The target was the archaeal large ribosomal subunit protein uL23.

Target sequence: MVLKHVLPSEKATLMIDAENKLPFVVDLRANRAEIKREVEIVFETPVKSVRTMISSKGKKKAIIEFEDEGKAKEVGTSLGIL

Starting antibody Fv, with heavy (HC) and light (LC) chains each numbered sequentially: VH: QVQLQESGPGLVKPSETLSLTCTVSGFSMSFSSWHWVRQAPGKGLEWLGVIGYLGNTNYNTPFTSRLTISVDTSKNQFSLKLSSVTAADTAVYYCARELIRYIPHWGQGTLVTVSS VL: EIVLTQSPDFQSVTPKEKVTITCRASQSVSKYLHWYQQKPDQSPKLLIKHASTLLSGIPSRFSGSGSGTDFTLTINSLEAEDAATYYCQQTNSLPYTFGQGTKLEIK

Modelled complex:
């Protein structure tokens, strides 16, 4: 499984509300296609885009944009970060 | 495809503990909530409780003193223990997976009969 | 605890006719009301999530509407295989609750 955990933060809350996006920590070796596929399977919802980056601590982060409006908020609430 | 399968004894004596296991196949148990629901013969559906992927539980009020739900992610399993059973606990027991506040995946159910 | 009351408890219906089943919540459940179909000796099958969203693989003759406290499941042209018991369920707040069920039979 390439998804490790969701990233709760004030910045994450703003992404959820303003951009319909949800940040995750993912496996260092995961590519965007694998991340998109796993998010779509786990949450049974289409993903519009995935952006990845490496943090200063060496962790791989993924910003997931959902296709359906308001979905990031629903997922974040379901995961207990809102 | 996520698949759920209940297992455990089909016959339990009164006052003993009913114990069931749900085996999850297809994907990890992470990012989901895991439910037990039962249905007495000829009756409606009764929600028993839930365990979230962070280990938090919530039990329906009549069961708070008798019910324990636990998870073993290394085995992709979660379980139910209901203590001090009576004939009123005779039912088909279902395990189920909650996604984003809806429950699309259900096991086949297993009948547990409480009888001397 | 949120009580869900379904109506009717039982209905005998002619094939190809329209069927309407209602679910009333004792307090608002927003959109978090779902509809299940259950046939004898089978597990519940989710038809509609979040009041009105049809699950993949469910025939388009099924539809759901409502929000807050009053919800409706509609079967536009009843088929013989639709004979079953139907349940509403809320997931707005714990404990999750089900309606008492509506048994649907074919004349």
């Amino acid at each position: 499984m390439v998804l490790k955990h969701v990233l709760p933060s004030e910045k994450a809350t703003l992404m959820i509300d303003a951009e319909n996006k949800l940040p995750f920590v993912v496996d260092l070796r995961a590519n965007r296609a694998e991340i998109k596929r796993e998010v779509e399977i786990v949450f049974e919802t289409p993903v519009k885009s995935v952006r990845t980056m490496i943090s200063s601590k060496g962790k791989k982060k993924a910003i997931i944009e959902f296709e359906d409006e308001g979905k990031a908020k629903e997922v974040g609430t379901s995961l207990g970060i809102l | 495809q996520v698949q759920l399968q209940e297992s455990g004894p089909g016959l339990v004596k009164p006052s003993e503990t009913l114990s069931l296991t749900c085996t999850v196949s297809g994907f990890s148990m992470s990012f989901s909530s895991w439910h037990w629901v039962r249905q007495a013969p000829g009756k409606g559906l009764e929600w028993l409780g839930v365990i979230g992927y962070l280990g938090n539980t919530n039990y329906n009020t009549p069961f708070t003193s008798r019910l324990t739900i636990s998870v073993d992610t290394s085995k992709n399993q979660f379980s139910l223990k209901l203590s001090s059973v009576t004939a009123a606990d005779t039912a088909v027991y279902y395990c189920a997976r909650e996604l984003i506040r809806y429950i699309p995946h259900w096991g086949q159910g297993t009948l547990v009969t409480v009888s001397s | 605890e949120i009580v869900l009351t379904q109506s009717p408890d039982f209905q005998s219906v002619t094939p190809k006719e329209k069927v309407t089943i209602t679910c009333r919540a004792s307090q608002s459940v927003s959109k978090y009301l779902h509809w299940y179909q259950q046939k004898p000796d089978q597990s519940p099958k989710l038809l509609i999530k979040h009041a009105s969203t049809l699950l993949s693989g469910i025939p388009s003759r099924f539809s759901g509407s409502g929000s807050g406290t009053d919800f409706t499941l509609t079967i536009n042209s009843l088929e013989a295989e639709d004979a079953a018991t139907y349940y509403c369920q809320q997931t707005n707040s714990l404990p999750y609750t089900f309606g008492q069920g509506t048994k649907l039979e074919i004349k």

All structures and changes in binding were computed, not measured in the laboratory.

Round 1 tested HC R101K in CDR-H3, where the arginine only grazed target T77. Under this substitution, the interface was predicted to become neither stronger nor weaker, and the starting design remained the template. The lysine made similarly faint contact with target S78, suggesting that neither cationic side chain contributed much here.

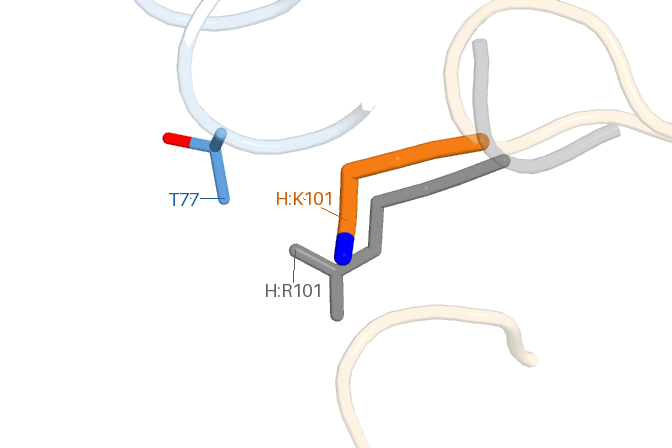
HC R101K is shown beside target T77, with the old side chain in gray, the new one in orange and the target in blue. Here and below, any dashes link polar atoms that lie close in one sampled model; the description keeps to bonds found in a majority of the models.

Round 2 combined HC F31I, HC P104Y and LC Y32R. HC F31 in CDR-H1 lay against target M1, L3, H5, F24, V42, F43 and L79, whereas HC P104 and LC Y32 only brushed target E44 and E74, respectively. Given these substitutions, the binder was expected to bind worse, and the template was kept. The variant could not be placed reliably on the target. Loss of the aromatic ring from a largely hydrophobic patch was a plausible cause, but was not tested alone.

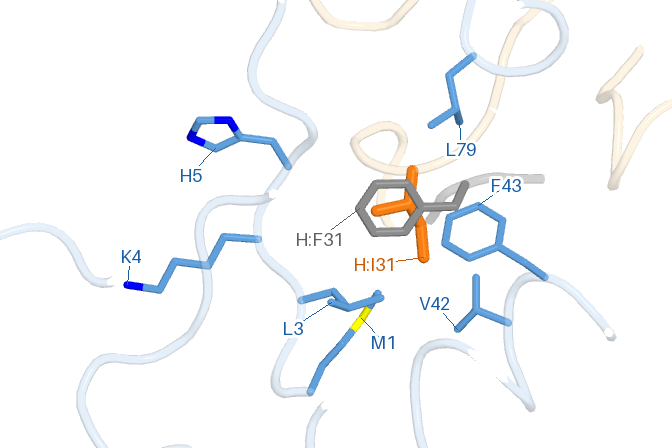
HC F31I is shown with target M1, L3, K4, H5, V42, F43 and L79.

Round 3 introduced HC L99Y in CDR-H3, replacing a leucine that rested against target E44. Relative to the template, the substitution was predicted to disfavor complex formation, and it was dropped. No dependable binding geometry emerged, so a poor fit of the larger, more rigid ring remained a conjecture.

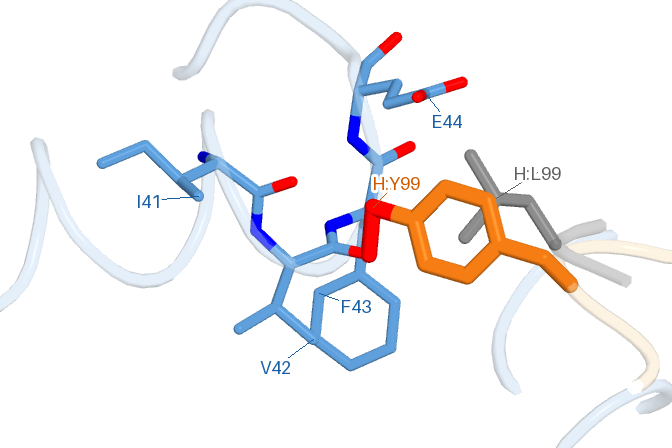
HC L99Y is shown with target I41, V42, F43 and E44.

Round 4 tested HC H105W at a CDR-H3 histidine that hydrogen-bonded to target E44. Under this substitution, the modelled interface was about as strong as before, and the template stood. The tryptophan lost the bond and scarcely reached E44, which suggested that this hydrogen bond was dispensable.

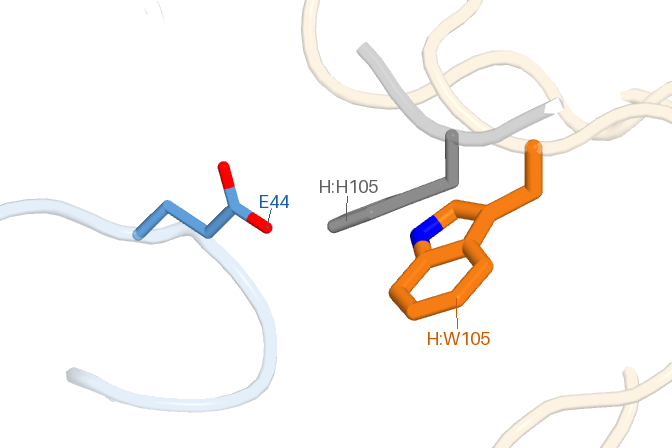
HC H105W is shown beside target E44.

Round 5 combined HC F31M, I100H and Y102H. F31 occupied the hydrophobic patch around target L3, F24 and F43. In CDR-H3, I100 contacted target F43, E74 and V75, and Y102 lightly touched target F43 and E44. With these substitutions, the binder was predicted to bind less well, and none was retained. The model gave no trustworthy arrangement of the complex. Removing the ring at 31 or adding polarity at 100 could have weakened nonpolar packing, but the individual effects were inseparable.

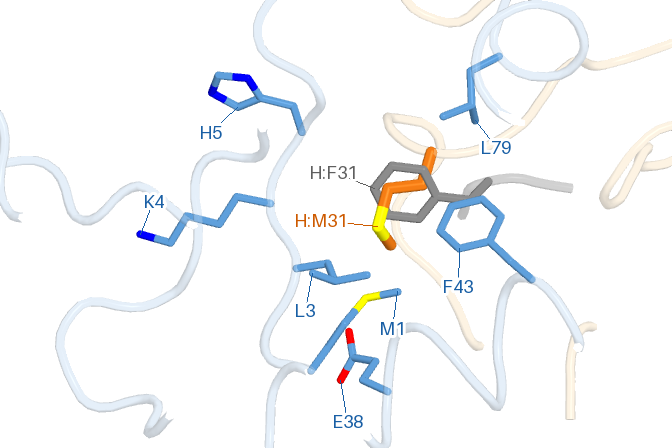
HC F31M is shown with target M1, L3, K4, H5, E38, F43 and L79.

Round 6 introduced HC S30R in CDR-H1, where the serine had no consistent contact with the target. Relative to the template, the substitution favored complex formation in the prediction, and it was carried forward. The arginine lay against target M1 and hydrogen-bonded to the backbone of target L3 and K4. Its length probably brought hydrogen-bond donors to carbonyls beyond the reach of serine. Elsewhere, LC Y32 settled against target E74, while LC K31 came close to the similarly charged target K71.

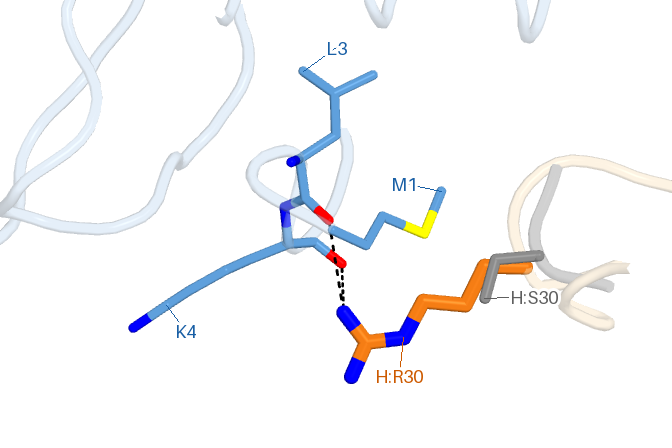
HC S30R is shown with target M1, L3 and K4.

Round 7 tested HC L99R, at a leucine whose backbone hydrogen-bonded to target S78 in the current template. Under this substitution, the interface was predicted to become much stronger, and the variant became the template. The arginine preserved the S78 bond while adding a salt bridge with target E44 and a hydrogen bond to the backbone of target V42. A flexible, positively charged side chain appeared to complement this acidic site in a way that neither leucine nor tyrosine could.

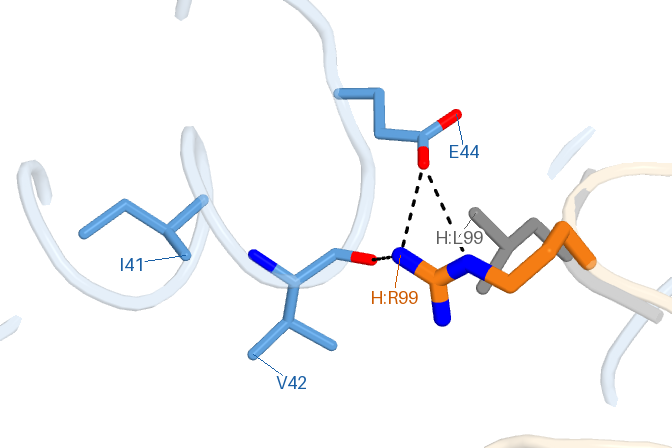
HC L99R is shown with target I41, V42 and E44.

Round 8 introduced HC R101L, replacing an arginine that now rested on target T77. Given this substitution, the binder was expected to bind better, and the leucine was adopted. It packed against target E74 and S78, about a helical turn apart. Since lysine had made no evident difference earlier, this helix face seemed to prefer nonpolar packing to a positive charge at HC 101.

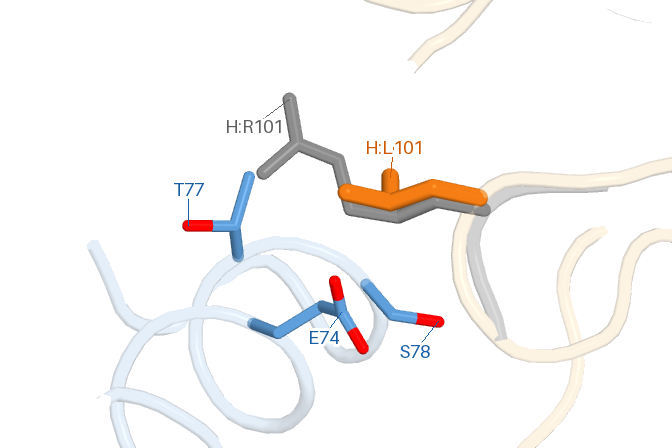
HC R101L is shown with target E74, T77 and S78.

Round 9 tested LC S52T in CDR-L2, at a serine without stable target contacts. Relative to the template, the substitution seemed to leave predicted complex formation unaffected, and it was not kept. The threonine also failed to engage the target, so its extra methyl group presumably had nothing there to pack against.

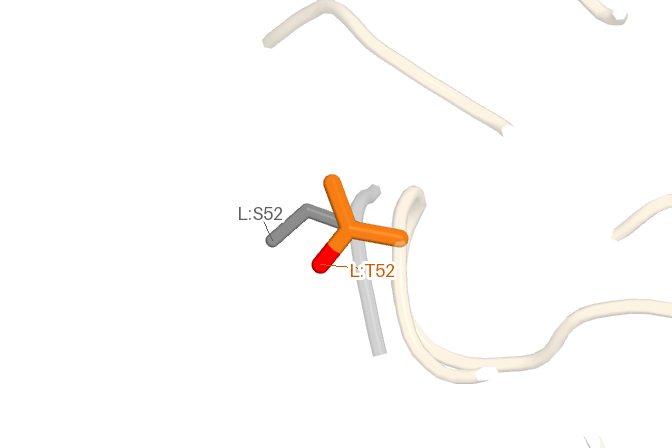
LC S52T is shown with no target residue near enough to be drawn.

Round 10 made the reversion HC R99L, at the arginine that paired with target E44 and bonded to the backbone of target V42. Under this substitution, the computed interface became weaker, and the template retained R99. The leucine packed against target F43 and E44, and several surrounding contacts shifted, including a new hydrogen bond from HC E98 to target S78. These apparently did not make up for the arginine's polar interactions, in agreement with round 7.

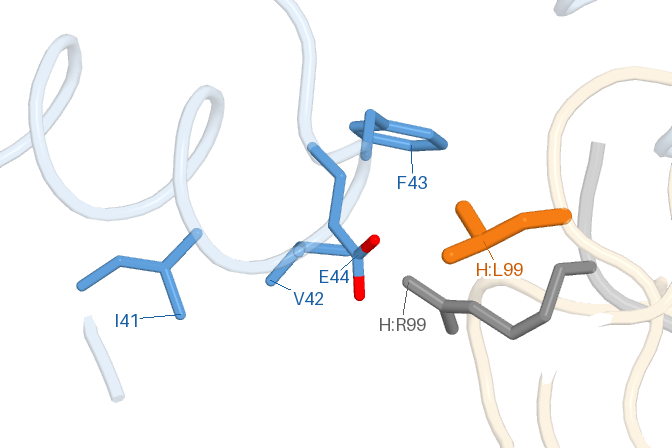
HC R99L is shown with target I41, V42, F43 and E44.

Round 11 combined HC R99L, I100P and L101M in CDR-H3. In the template, R99 engaged target V42 and E44, I100 contacted target F43, E74 and V75, and L101 lay on target E74 and S78. Given all three substitutions, the binder was predicted to bind better, and they were carried forward together. L99 rested against target E44, P100 kept the isoleucine's partners, and M101 met target E74 and T77. The backbones of L99 and M101 hydrogen-bonded to target S78, and HC R97 bonded to the backbone of target V42. Because R99L alone had been unfavorable, the gain presumably depended on P100, M101 or both. Proline may have restrained the loop in a suitable shape, although no variant isolated its effect.

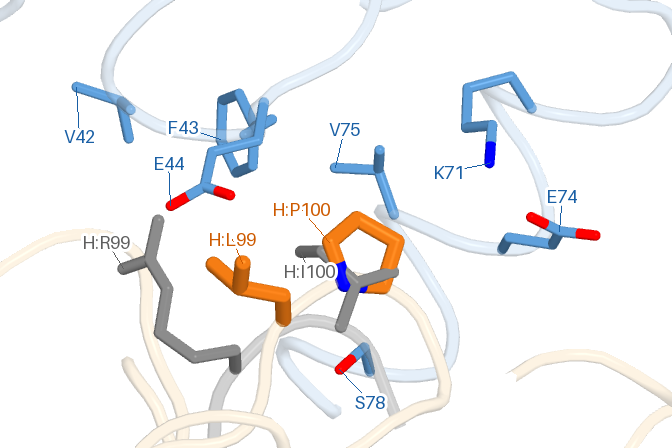
HC I100P and R99L are shown with target V42, F43, E44, K71, E74, V75 and S78.

Round 12 introduced HC E98D at a CDR-H3 glutamate that both touched and hydrogen-bonded to target S78. Relative to the template, the substitution was computed to disfavor complex formation, and E98 stayed. The aspartate made no persistent target contact. With charge unchanged, the likely explanation was reach, as a side chain shorter by one methylene could have fallen short of S78.

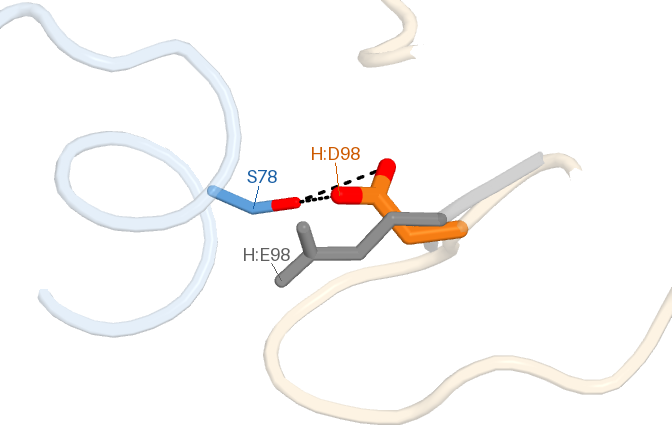
HC E98D is shown beside target S78.

Round 13 combined HC F31P, Y53W and L99K. F31 sat in its hydrophobic patch, which now included target V6, and L99 contacted target E44 and S78. Y53 in CDR-H2 lay against target H5, V6 and L79 and hydrogen-bonded to the backbones of V6 and L79. Under these substitutions, the interface was predicted to become much weaker, and the template was unchanged. No reliable complex was obtained, leaving the cause unresolved. Proline could have removed packing and distorted CDR-H1, or tryptophan could have crowded its site, and the lysine could not be judged separately.

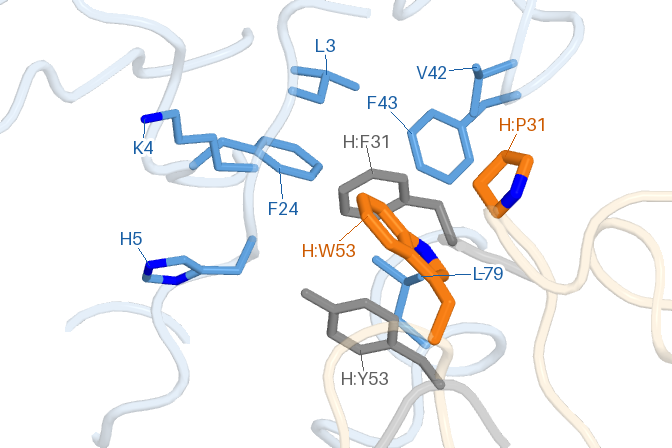
HC F31P and Y53W are shown with target L3, K4, H5, F24, V42, F43 and L79.

Round 14 tested HC S28T in CDR-H1, where the serine touched target M1. Given this substitution, the binder was expected to bind much as before, and the serine was kept. The threonine maintained the contact with M1, while HC R30 lost its own. Either small hydroxyl side chain seemed adequate here.

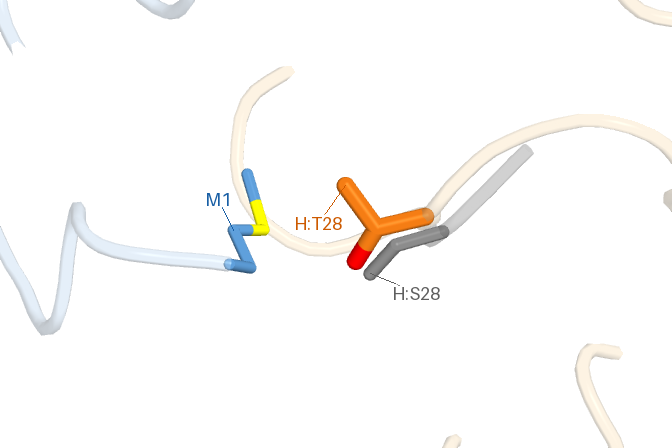
HC S28T is shown beside target M1.

Round 15 introduced HC Y53I, replacing the tyrosine that contacted target H5, V6 and L79. Relative to the template, the substitution was predicted to favor complex formation, and it was adopted. The isoleucine packed against target V6, L79 and I81 and kept the main-chain hydrogen bond with L79, although the bond to V6 disappeared. A branched aliphatic side chain probably fitted this aliphatic cluster better. Elsewhere, HC N56 gained a hydrogen bond to the backbone of target G80, HC R30 lost contact with target M1, and HC R97 lost a salt bridge with target E44.

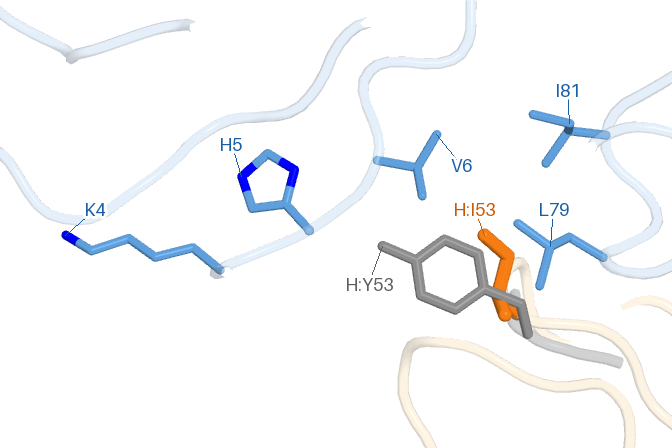
HC Y53I is shown with target K4, H5, V6, L79 and I81.

Round 16 tested HC L99E, at the leucine that lay against target E44 and bonded through its backbone to target S78. Under this substitution, the modelled interface became much weaker, and L99 was retained. The glutamate kept both interactions, and HC Y102 gained a hydrogen bond to E44, but the new carboxylate sat close to that of E44. Charge repulsion was the likely cause, consistent with the benefit of arginine at the same position.

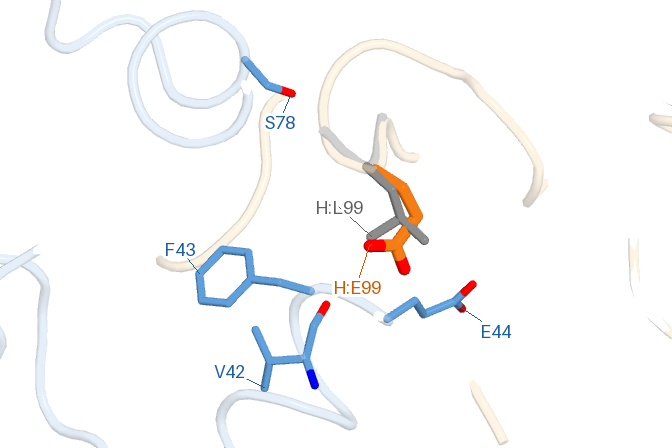
HC L99E is shown with target V42, F43, E44 and S78.

The best design overall was the template from round 15, which was predicted to bind far better than the starting Fv and had a confidently modelled interface. It carried HC S30R, Y53I, I100P and R101M, with HC 99 back at leucine and the LC unchanged.

Final sequences: VH: QVQLQESGPGLVKPSETLSLTCTVSGFSMRFSSWHWVRQAPGKGLEWLGVIGILGNTNYNTPFTSRLTISVDTSKNQFSLKLSSVTAADTAVYYCARELPMYIPHWGQGTLVTVSS VL: EIVLTQSPDFQSVTPKEKVTITCRASQSVSKYLHWYQQKPDQSPKLLIKHASTLLSGIPSRFSGSGSGTDFTLTINSLEAEDAATYYCQQTNSLPYTFGQGTKLEIK

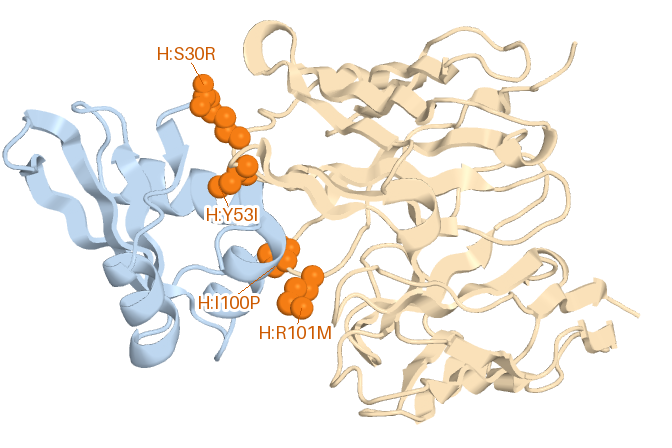
The whole final complex is shown with the target in pale blue, the binder in pale orange and the side chains that differ from the start as orange spheres.

Taken together, the predictions favored a binder whose HC loops covered the target's hydrophobic surfaces and hydrogen-bonded to the neighboring backbone. HC F31 made the broadest contact, spanning the target's N-terminal segment, F24, V42 and F43. Every variant that replaced it fared worse, although each also carried other substitutions. HC 53 was best served by a branched aliphatic residue facing target V6, L79 and I81, with HC L54 alongside on target P8 and I81. A long hydrogen-bond donor helped at HC 30, although its contacts were not among those of the final interface.

In CDR-H3, the predictions favored nonpolar residues at HC 100 and 101 against target F43 and the helix bearing E74, a residue also engaged by LC K31 and Y32. HC 98 appeared to need the length of glutamate to reach target S78. At HC 99, arginine was preferred as a single substitution, while leucine served well alongside HC P100 and M101. The predictions argued against replacing HC F31, shortening HC E98, placing tyrosine at HC 99 and, especially, putting a negative charge at HC 99 beside target E44.